User: The target is UPF0246 protein H9754_06605 from Anaerostipes.

Target sequence: MIGIISPAMNMRMGKTPDIRLSRPVMMEKAERIYEELKKLQPWEIQSLMKTNEKIALQAFLDFQDWKKEGGTAAVFAYDGLVFKNVDAGHMTPEELEYLNRHVRILSGLYGVLRPLDEIRPYRLEMASPIKIDGQNLYRFWGDSLAGEIFTPGEPVINLASEEYAKAVRKYADPFDRWIDIEFLTMRNGKLKTIVAWAKMARGQMIRFIAQRRPEDPEELKAFEFHGYEYEEALSAENKFVFISR

Starting binder: DLLRRQQAMLLIIKDVSKTLSPDEIDQLSKLLDQVDNGKADPKHAKEVIERHVQRMSPADRAEFERRMAEAMQ

Predicted structure:
């Protein structure tokens, strides 16, 4: 099985454990996007990324200093809620190697990353209105993300946000197996997605995958986190629903 | 580091609070998501979350404080 997750906007560069690292596999397209990002002034980045002046200036400096080689392993570099709950710094080498084979990180700049691919700091959302050769990022990447994700005989476990997941799901063929993972909260008779709790649970499910090393998606049904547990009545072959009360 | 504290606060709220409405929980969660995406001020989010903790029942708030002390060790 192949788990997919979103990137984070917050990044922290640093040292990675003594483990074999790799380079992003879609660097030709990444460099094409970078050529357009490098042209942007701080105020253009602020508008495009819908962020404050301080973050826009840092993104500008990161674009000016960007290089195609080196950096920090992606699973350590991304520092958002999902990745804080993956907690790669407290994984064994064997757990990290398993994630590197069975998890992919989606990125508006890099395309598809393995957890141990070295990356440089950047800020770019997949839904950003930037144009590359007259195309938005969804059209520019086209079916190439799906081509890197879908592997014969390997179900895809969707733990990414819709912003990123739709870039892959759109190009699934009828024989591709895709399983959405949903985290819902029951409060006062209503089922809702509580986005921060769902993001934390996504990261913890990646951690569960690294620890259990499941061969079958059915093994994910044993996942529990702060009251989230599998709910068969709301689930289907292509959708596993976890509910907390 | 501030984001890490705020996620701990929100997880403890998930575990101990029975008095915050679904709308209040949703608002806190969306605010933290905005912080996660670099769209909101972490200090403001901390203040908002703390105000909601003060609105919890005394029993829930006492348990919240106990678990926060544990988490920050």
């Amino acid at each position: 099985m192949i788990g997919i997750i979103s990137p984070a906007m917050n990044m922290r560069m640093g040292k990675t454990p003594d483990i074999r690292l790799s380079r992003p596999v879609m660097m030709e397209k990444a460099e094409r996007i970078y050529e357009e990002l490098k042209k942007l002034q701080p105020w253009e980045i602020q508008s495009l990324m819908k962020t404050n002046e301080k973050i826009a200036l840092q993104a500008f400096l990161d674009f000016q200093d960007w290089k195609k080689e080196g950096g920090t392993a992606a699973v350590f570099a991304y520092d958002g809620l999902v990745f804080k709950n993956v907690d790669a710094g407290h994984m064994t080498p064997e757990e990290l190697e398993y994630l590197n084979r069975h998890v992919r990180i989606l990125s508006g700049l890099y395309g598809v990353l393995r957890p141990l691919d070295e990356i440089r700091p950047y800020r770019l959302e997949m839904a950003s209105p930037i144009k590359i050769d007259g195309q938005n990022l969804y059209r520019f990447w086209g079916d190439s993300l799906a081509g890197e994700i879908f592997t014969p005989g390997e179900p895809v476990i969707n733990l990414a946000s819709e912003e990123y997941a739709k870039a892959v799901r759109k190009y699934a063929d009828p024989f591709d197996r895709w399983i959405d993972i949903e985290f819902l909260t029951m409060r006062n008779g209503k089922l809702k997605t509580i986005v921060a709790w769902a993001k934390m649970a996504r990261g913890q499910m990646i951690r569960f995958i690294a620890q259990r090393r499941p061969e079958d998606p059915e093994e994910l049904k044993a996942f529990e986190f702060h009251g989230y547990e599998y709910e068969e009545a709301l689930s289907a072959e292509n959708k596993f629903v976890f509910i907390s009360r | 580091d501030l984001l890490r504290r705020q996620q701990a606060m929100l997880l403890i709220i998930k575990d101990v609070s029975k008095t915050l409405s679904p709308d209040e929980i949703d608002q806190l969660s969306k605010l933290l998501d905005q912080v996660d995406n670099g769209k909101a001020d972490p200090k403001h989010a901390k203040e908002v979350i703390e105000r909601h903790v003060q609105r919890m029942s005394p029993a829930d708030r006492a348990e919240f404080e106990r678990r926060m002390a544990e988490a920050m060790q």

Model: All structures and binding changes here are a model's predictions for each variant, not measurements.

User: Describe how the binder's G38W variant binds compared with the starting design.

Model: It is predicted to bind far more weakly. Binder G38 sits in a loop, where its backbone hydrogen-bonds to target T51. With tryptophan there, the binder cannot be placed reliably. The loop may need glycine's small size or backbone freedom. The starting design remains the incumbent, the best so far.

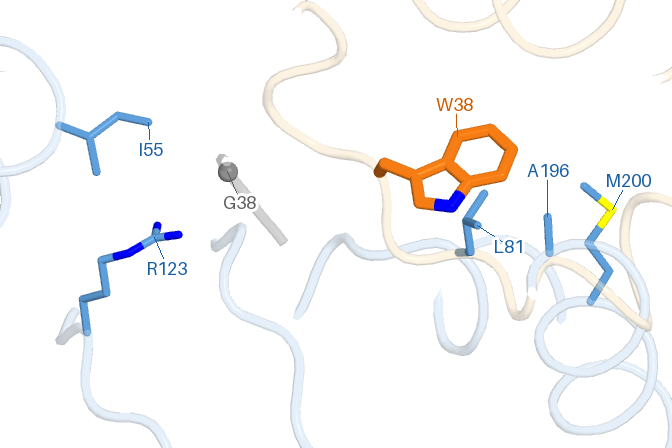
G38W is laid onto the earlier pose near target I55, L81 and R123, with the old side chain gray, the new one orange and target residues blue. Only one of the repeated predictions is pictured each time, with dashes for its possible hydrogen bonds; the text goes by what most predictions agree on, which may be fewer bonds.

User: Would D15W outcompete the incumbent for the target?

Model: No, it is expected to lose badly. On helix 1, binder D15 rests against target H226 and hydrogen-bonds to it. Tryptophan finds no lasting contact, and neighboring binder K14 loses its bond to that histidine's backbone. A short hydrogen-bond acceptor seems to suit this spot.

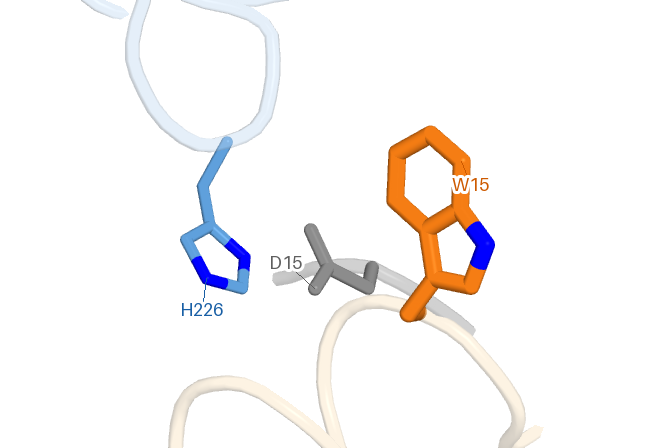
D15W is shown with target H226.

User: True or false: L3F+D15E would cost the binder some binding.

Model: True, predicted binding falls. Both helix 1 replacements keep their partners: F3 lies against target L81 and K84, and E15 still hydrogen-bonds to target H226. However, the longer acid no longer packs against that histidine, and binder L32 leaves target L81. Either change could be responsible.

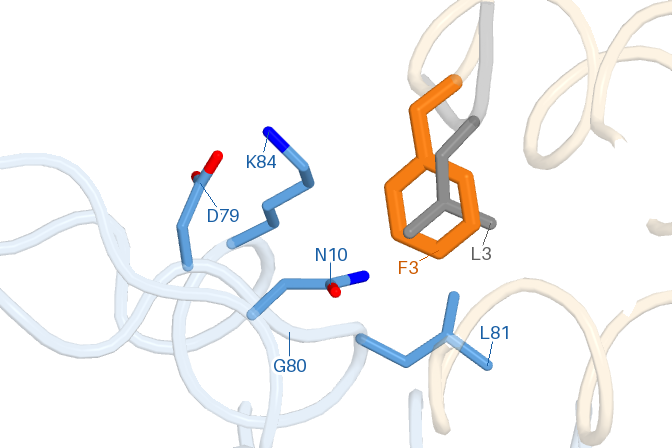
L3F is shown with target G80, L81 and K84.

User: How does Q7M+D36T bind compared with the incumbent?

Model: Much more weakly, in the prediction. On helix 1, methionine keeps glutamine's packing against target L81 and M200 but loses its hydrogen bond to target N85. On helix 2, threonine still touches target L81 but gives up aspartate's bond to that residue's backbone and its salt bridge to target K199. These polar links probably matter, though the trial cannot separate them.

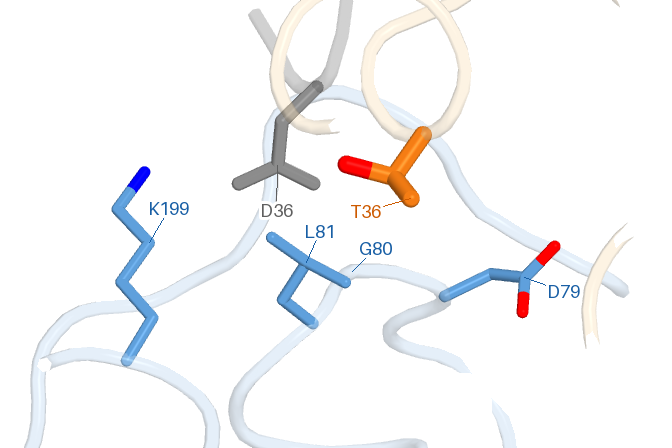
D36T is shown with target G80, L81 and K199.

User: Would N37W outcompete the incumbent?

Model: No, it is predicted to lose by a wide margin. Binder N37 ends helix 2, its backbone hydrogen-bonded to target R123. Tryptophan may be too bulky there, but the variant has no dependable pose from which to read a cause.

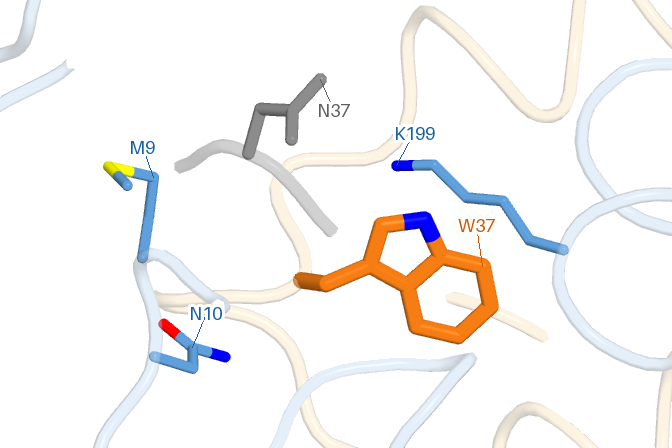
N37W is laid onto the earlier pose near target M9, N10 and K199.

User: True or false: I13W would cost some binding.

Model: True, and the computed loss is large. Neither side chain at this helix 1 position holds a target contact. A salt bridge from binder D23 to target K192 disappears, but the contacts do not explain so large a drop.

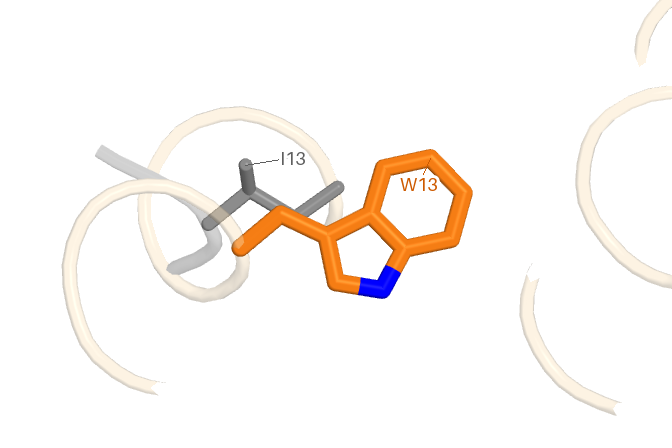
I13W is shown with no target residue close enough to draw.

User: Describe how K14Y binds compared with the incumbent.

Model: It is modelled to bind more weakly. From helix 1, binder K14 lies along target W197, H226 and Y228 and hydrogen-bonds to target S244 and the H226 backbone. Tyrosine keeps target W197 and picks up target R187, but makes neither of those bonds. Lysine's flexible stem and amino tip appear the better match.

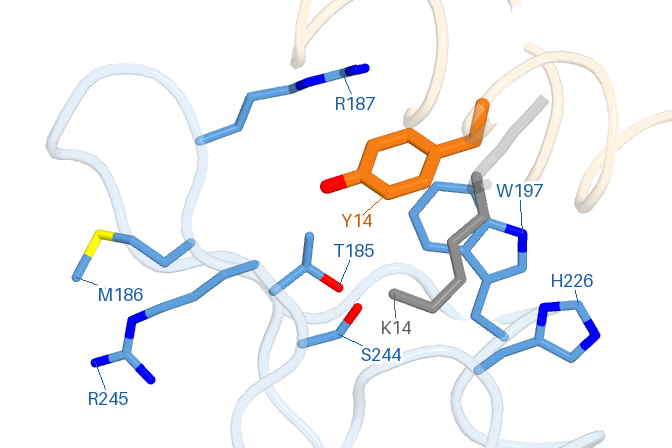
K14Y is shown with target R187, W197, H226 and S244.

User: Would D15F beat the incumbent to the target?

Model: No, it is expected to fall far behind. Phenylalanine cannot replace aspartate's hydrogen bond to target H226. The whole binder shifts, its L3 moving from target L81 and K84 to G89 and H90. As with tryptophan, a ring here seems to remove a polar anchor.

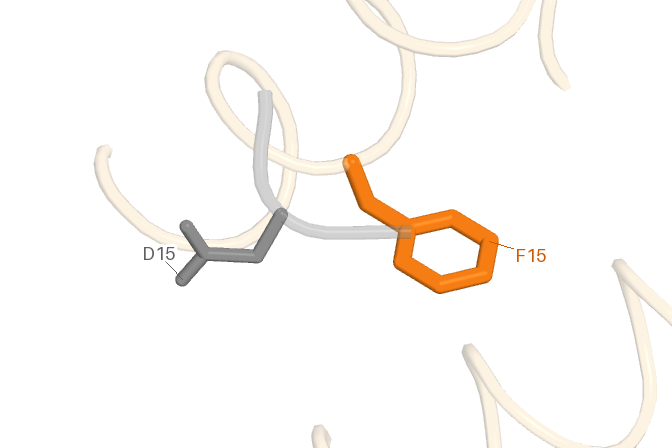
D15F is shown with the old binder laid onto the new pose and no target residue near enough to draw.

User: True or false: L3F+K18E would cost some binding.

Model: True, predicted binding drops sharply. Binder F3 again meets target L81 and K84. Binder K18, in a loop, only grazes target R187, and glutamate makes no stable contact. Binder L32 also loses target L81 and A196. Both trials containing L3F disturb L32, which casts suspicion on the ring without isolating it.

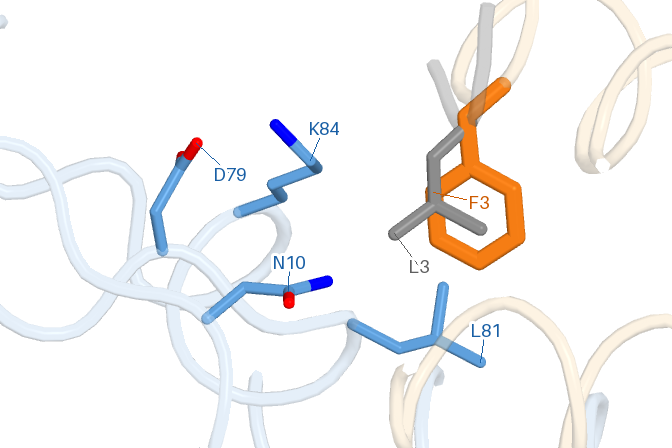
L3F is shown with target D79, L81 and K84.

User: How does S29A bind compared with the incumbent?

Model: It is predicted to bind more tightly. On helix 2, serine hydrogen-bonds to the backbone of target V195 and A196, whereas alanine nestles against target W197. Binder L11 and D26 also gain contacts with that tryptophan, and D26 swaps its salt bridge from target K192 to R187. A small, helix-favoring methyl group may seat the binder better against the ring. The S29A variant becomes the incumbent.

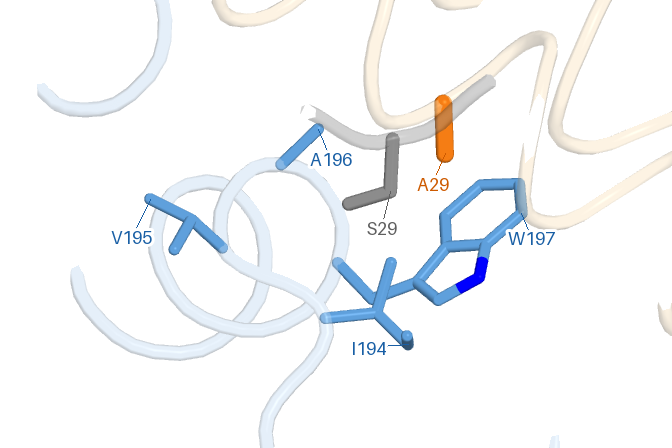
S29A is shown with target V195, A196 and W197.

User: Would adding Q7H+K14H outcompete this incumbent?

Model: No, it is predicted to lose heavily. Binder H7 keeps the bond to target N85 but leaves target L81 and M200. Binder H14 still reaches target W197 and H226 but loses the bond to target S244. The rings may lack the reach of the flexible originals, though neither can be blamed alone.

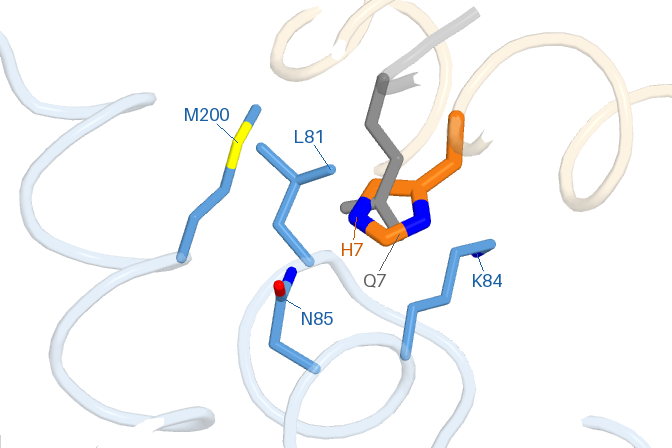
Q7H is shown with target L81, K84, N85 and M200.

User: True or false: E50D would cost some binding.

Model: False; predicted binding is about the same. This helix 3 position has no steady target partner with either acid, and the charge is preserved. With no clear gain, the change is not kept.

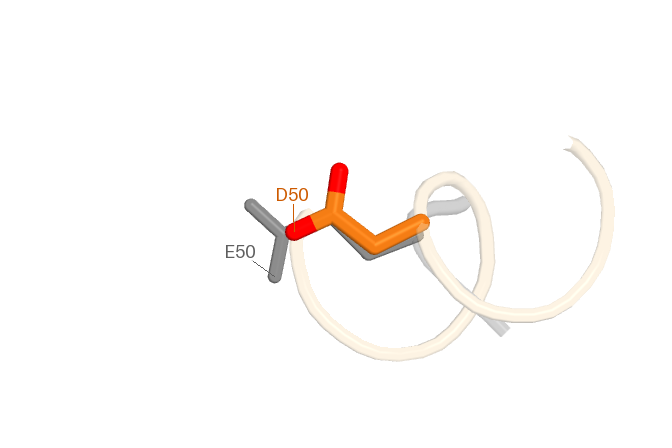
E50D is shown with no target residue within drawing range.

User: Describe how D33G+D36S binds compared with the incumbent.

Model: Its computed binding is far weaker. Both helix 2 aspartates form salt bridges with target K199, while D33 touches target V195 and A196 and D36 touches target G80 and L81. Neither replacement holds any contact, and the binder moves. Losing the acid pair is a likely cause, and glycine may also loosen the helix.

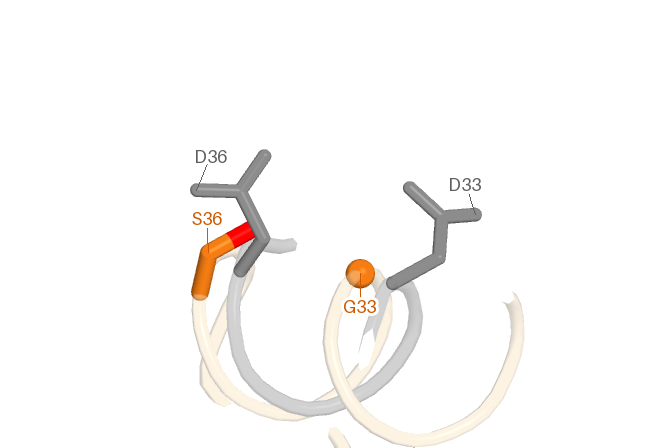
D33G+D36S is shown with the old binder laid onto the new pose and no target residue close enough to draw.

User: Would P22Q+A29Y outcompete the incumbent?

Model: No, it is expected to lose by a long way. On helix 2, glutamine touches target R187 as proline does. Tyrosine spreads beyond alanine's contact with target W197 to A196 and M200, but binder L10, L11 and K14 lose target W197, F225 and S244, respectively. The ring may wedge helix 1 away, although replacing proline could contribute.

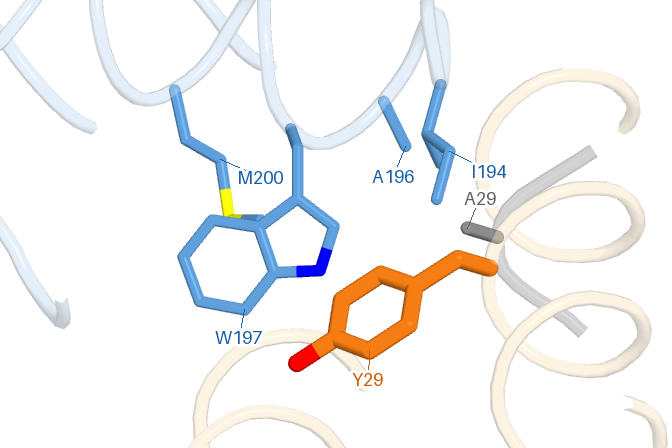
A29Y is shown with target A196, W197 and M200.

User: True or false: L11T+D15N would cost some binding.

Model: True, binding is lost in the prediction. On helix 1, leucine contacts target W197, M200, F225 and H226, while the shorter threonine reaches only the last. Neutral asparagine also drops aspartate's bond to target H226. Thinner packing, the missing bond or both could explain it.

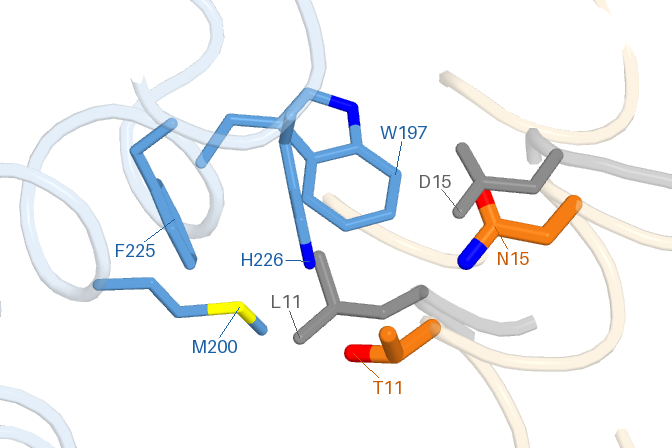
L11T+D15N is shown with target W197, M200, F225 and H226.

User: How does L11K+K46E bind compared with the incumbent?

Model: It is modelled to bind more tightly. Binder K11 keeps leucine's packing partners and adds a hydrogen bond to target N85, so its stem apparently fills the nonpolar role while its tip reaches a polar neighbor. Binder position 46, on helix 3, has no stable target contact before or after. The contacts point to L11K, but no variant isolates it. Both changes join the incumbent.

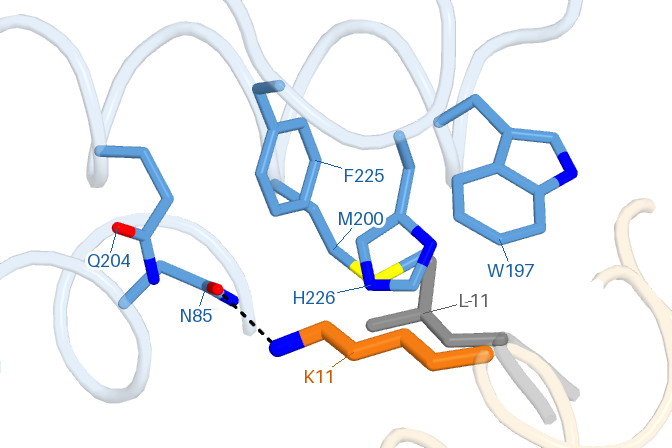
L11K is shown with target N85, W197, M200, F225 and H226.

User: Would K11R+L32Q outcompete this incumbent?

Model: No, its predicted binding is much weaker. Arginine keeps the charge but retains only target H226, losing N85, W197, M200 and F225. On helix 2, glutamine keeps leucine's contact with target L81 but loses target A196. Arginine's broad tip may fit poorly, or a polar amide may be unwelcome on that nonpolar patch.

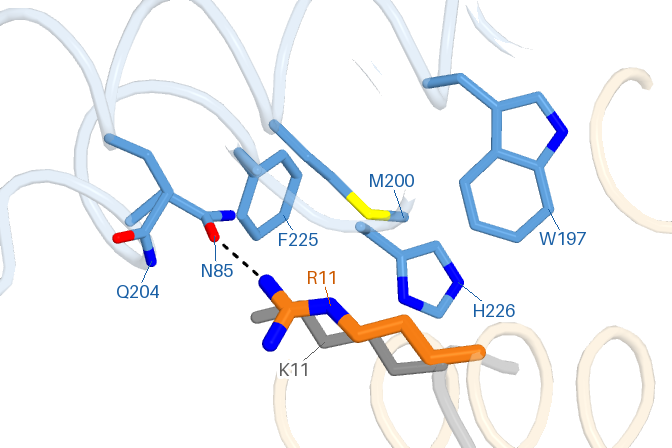
K11R is shown with target N85, W197, M200, F225 and H226.

User: Which design is best overall?

Model: The predictions favor the starting design with L11K+S29A+K46E, whose interface is modelled with confidence.

Final binder: DLLRRQQAMLKIIKDVSKTLSPDEIDQLAKLLDQVDNGKADPKHAEEVIERHVQRMSPADRAEFERRMAEAMQ

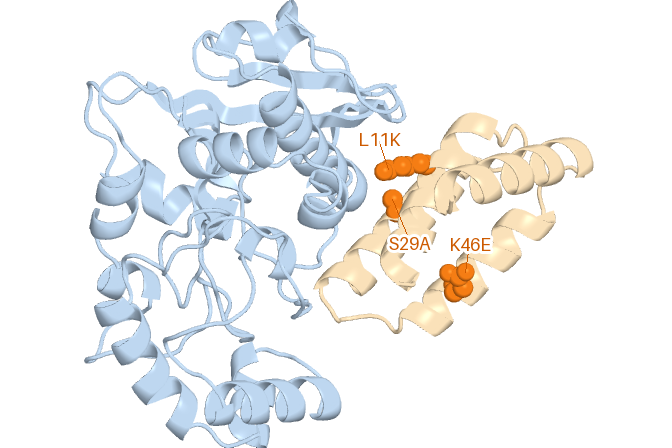
The final complex shows the target in pale blue and the binder in pale orange, with side chains that differ from the start as orange spheres.

User: What does this target want from a binder?

Model: On helix 1, the predictions favor flexible side chains that both pack and hydrogen-bond: Q7 for target L81 and N85, K11 for target N85 and the patch around W197, M200 and F225, and K14 for target W197, H226 and S244. They also favor a short acid at binder position 15, facing target H226.

On helix 2, they favor a small alanine at 29 and acids opposite the target's basic residues: D26 for target R187 and K192, and D33 and D36 for target K199. Binder L3 and L32 supply nonpolar packing against target L81.

They argue against aromatic rings at binder positions 13, 14, 15, 37 and 38. Less certainly, because those changes come in pairs, they also disfavor bulk at 3 or 29, threonine or arginine at 11, glutamine at 32, and replacing Q7, D33 or D36.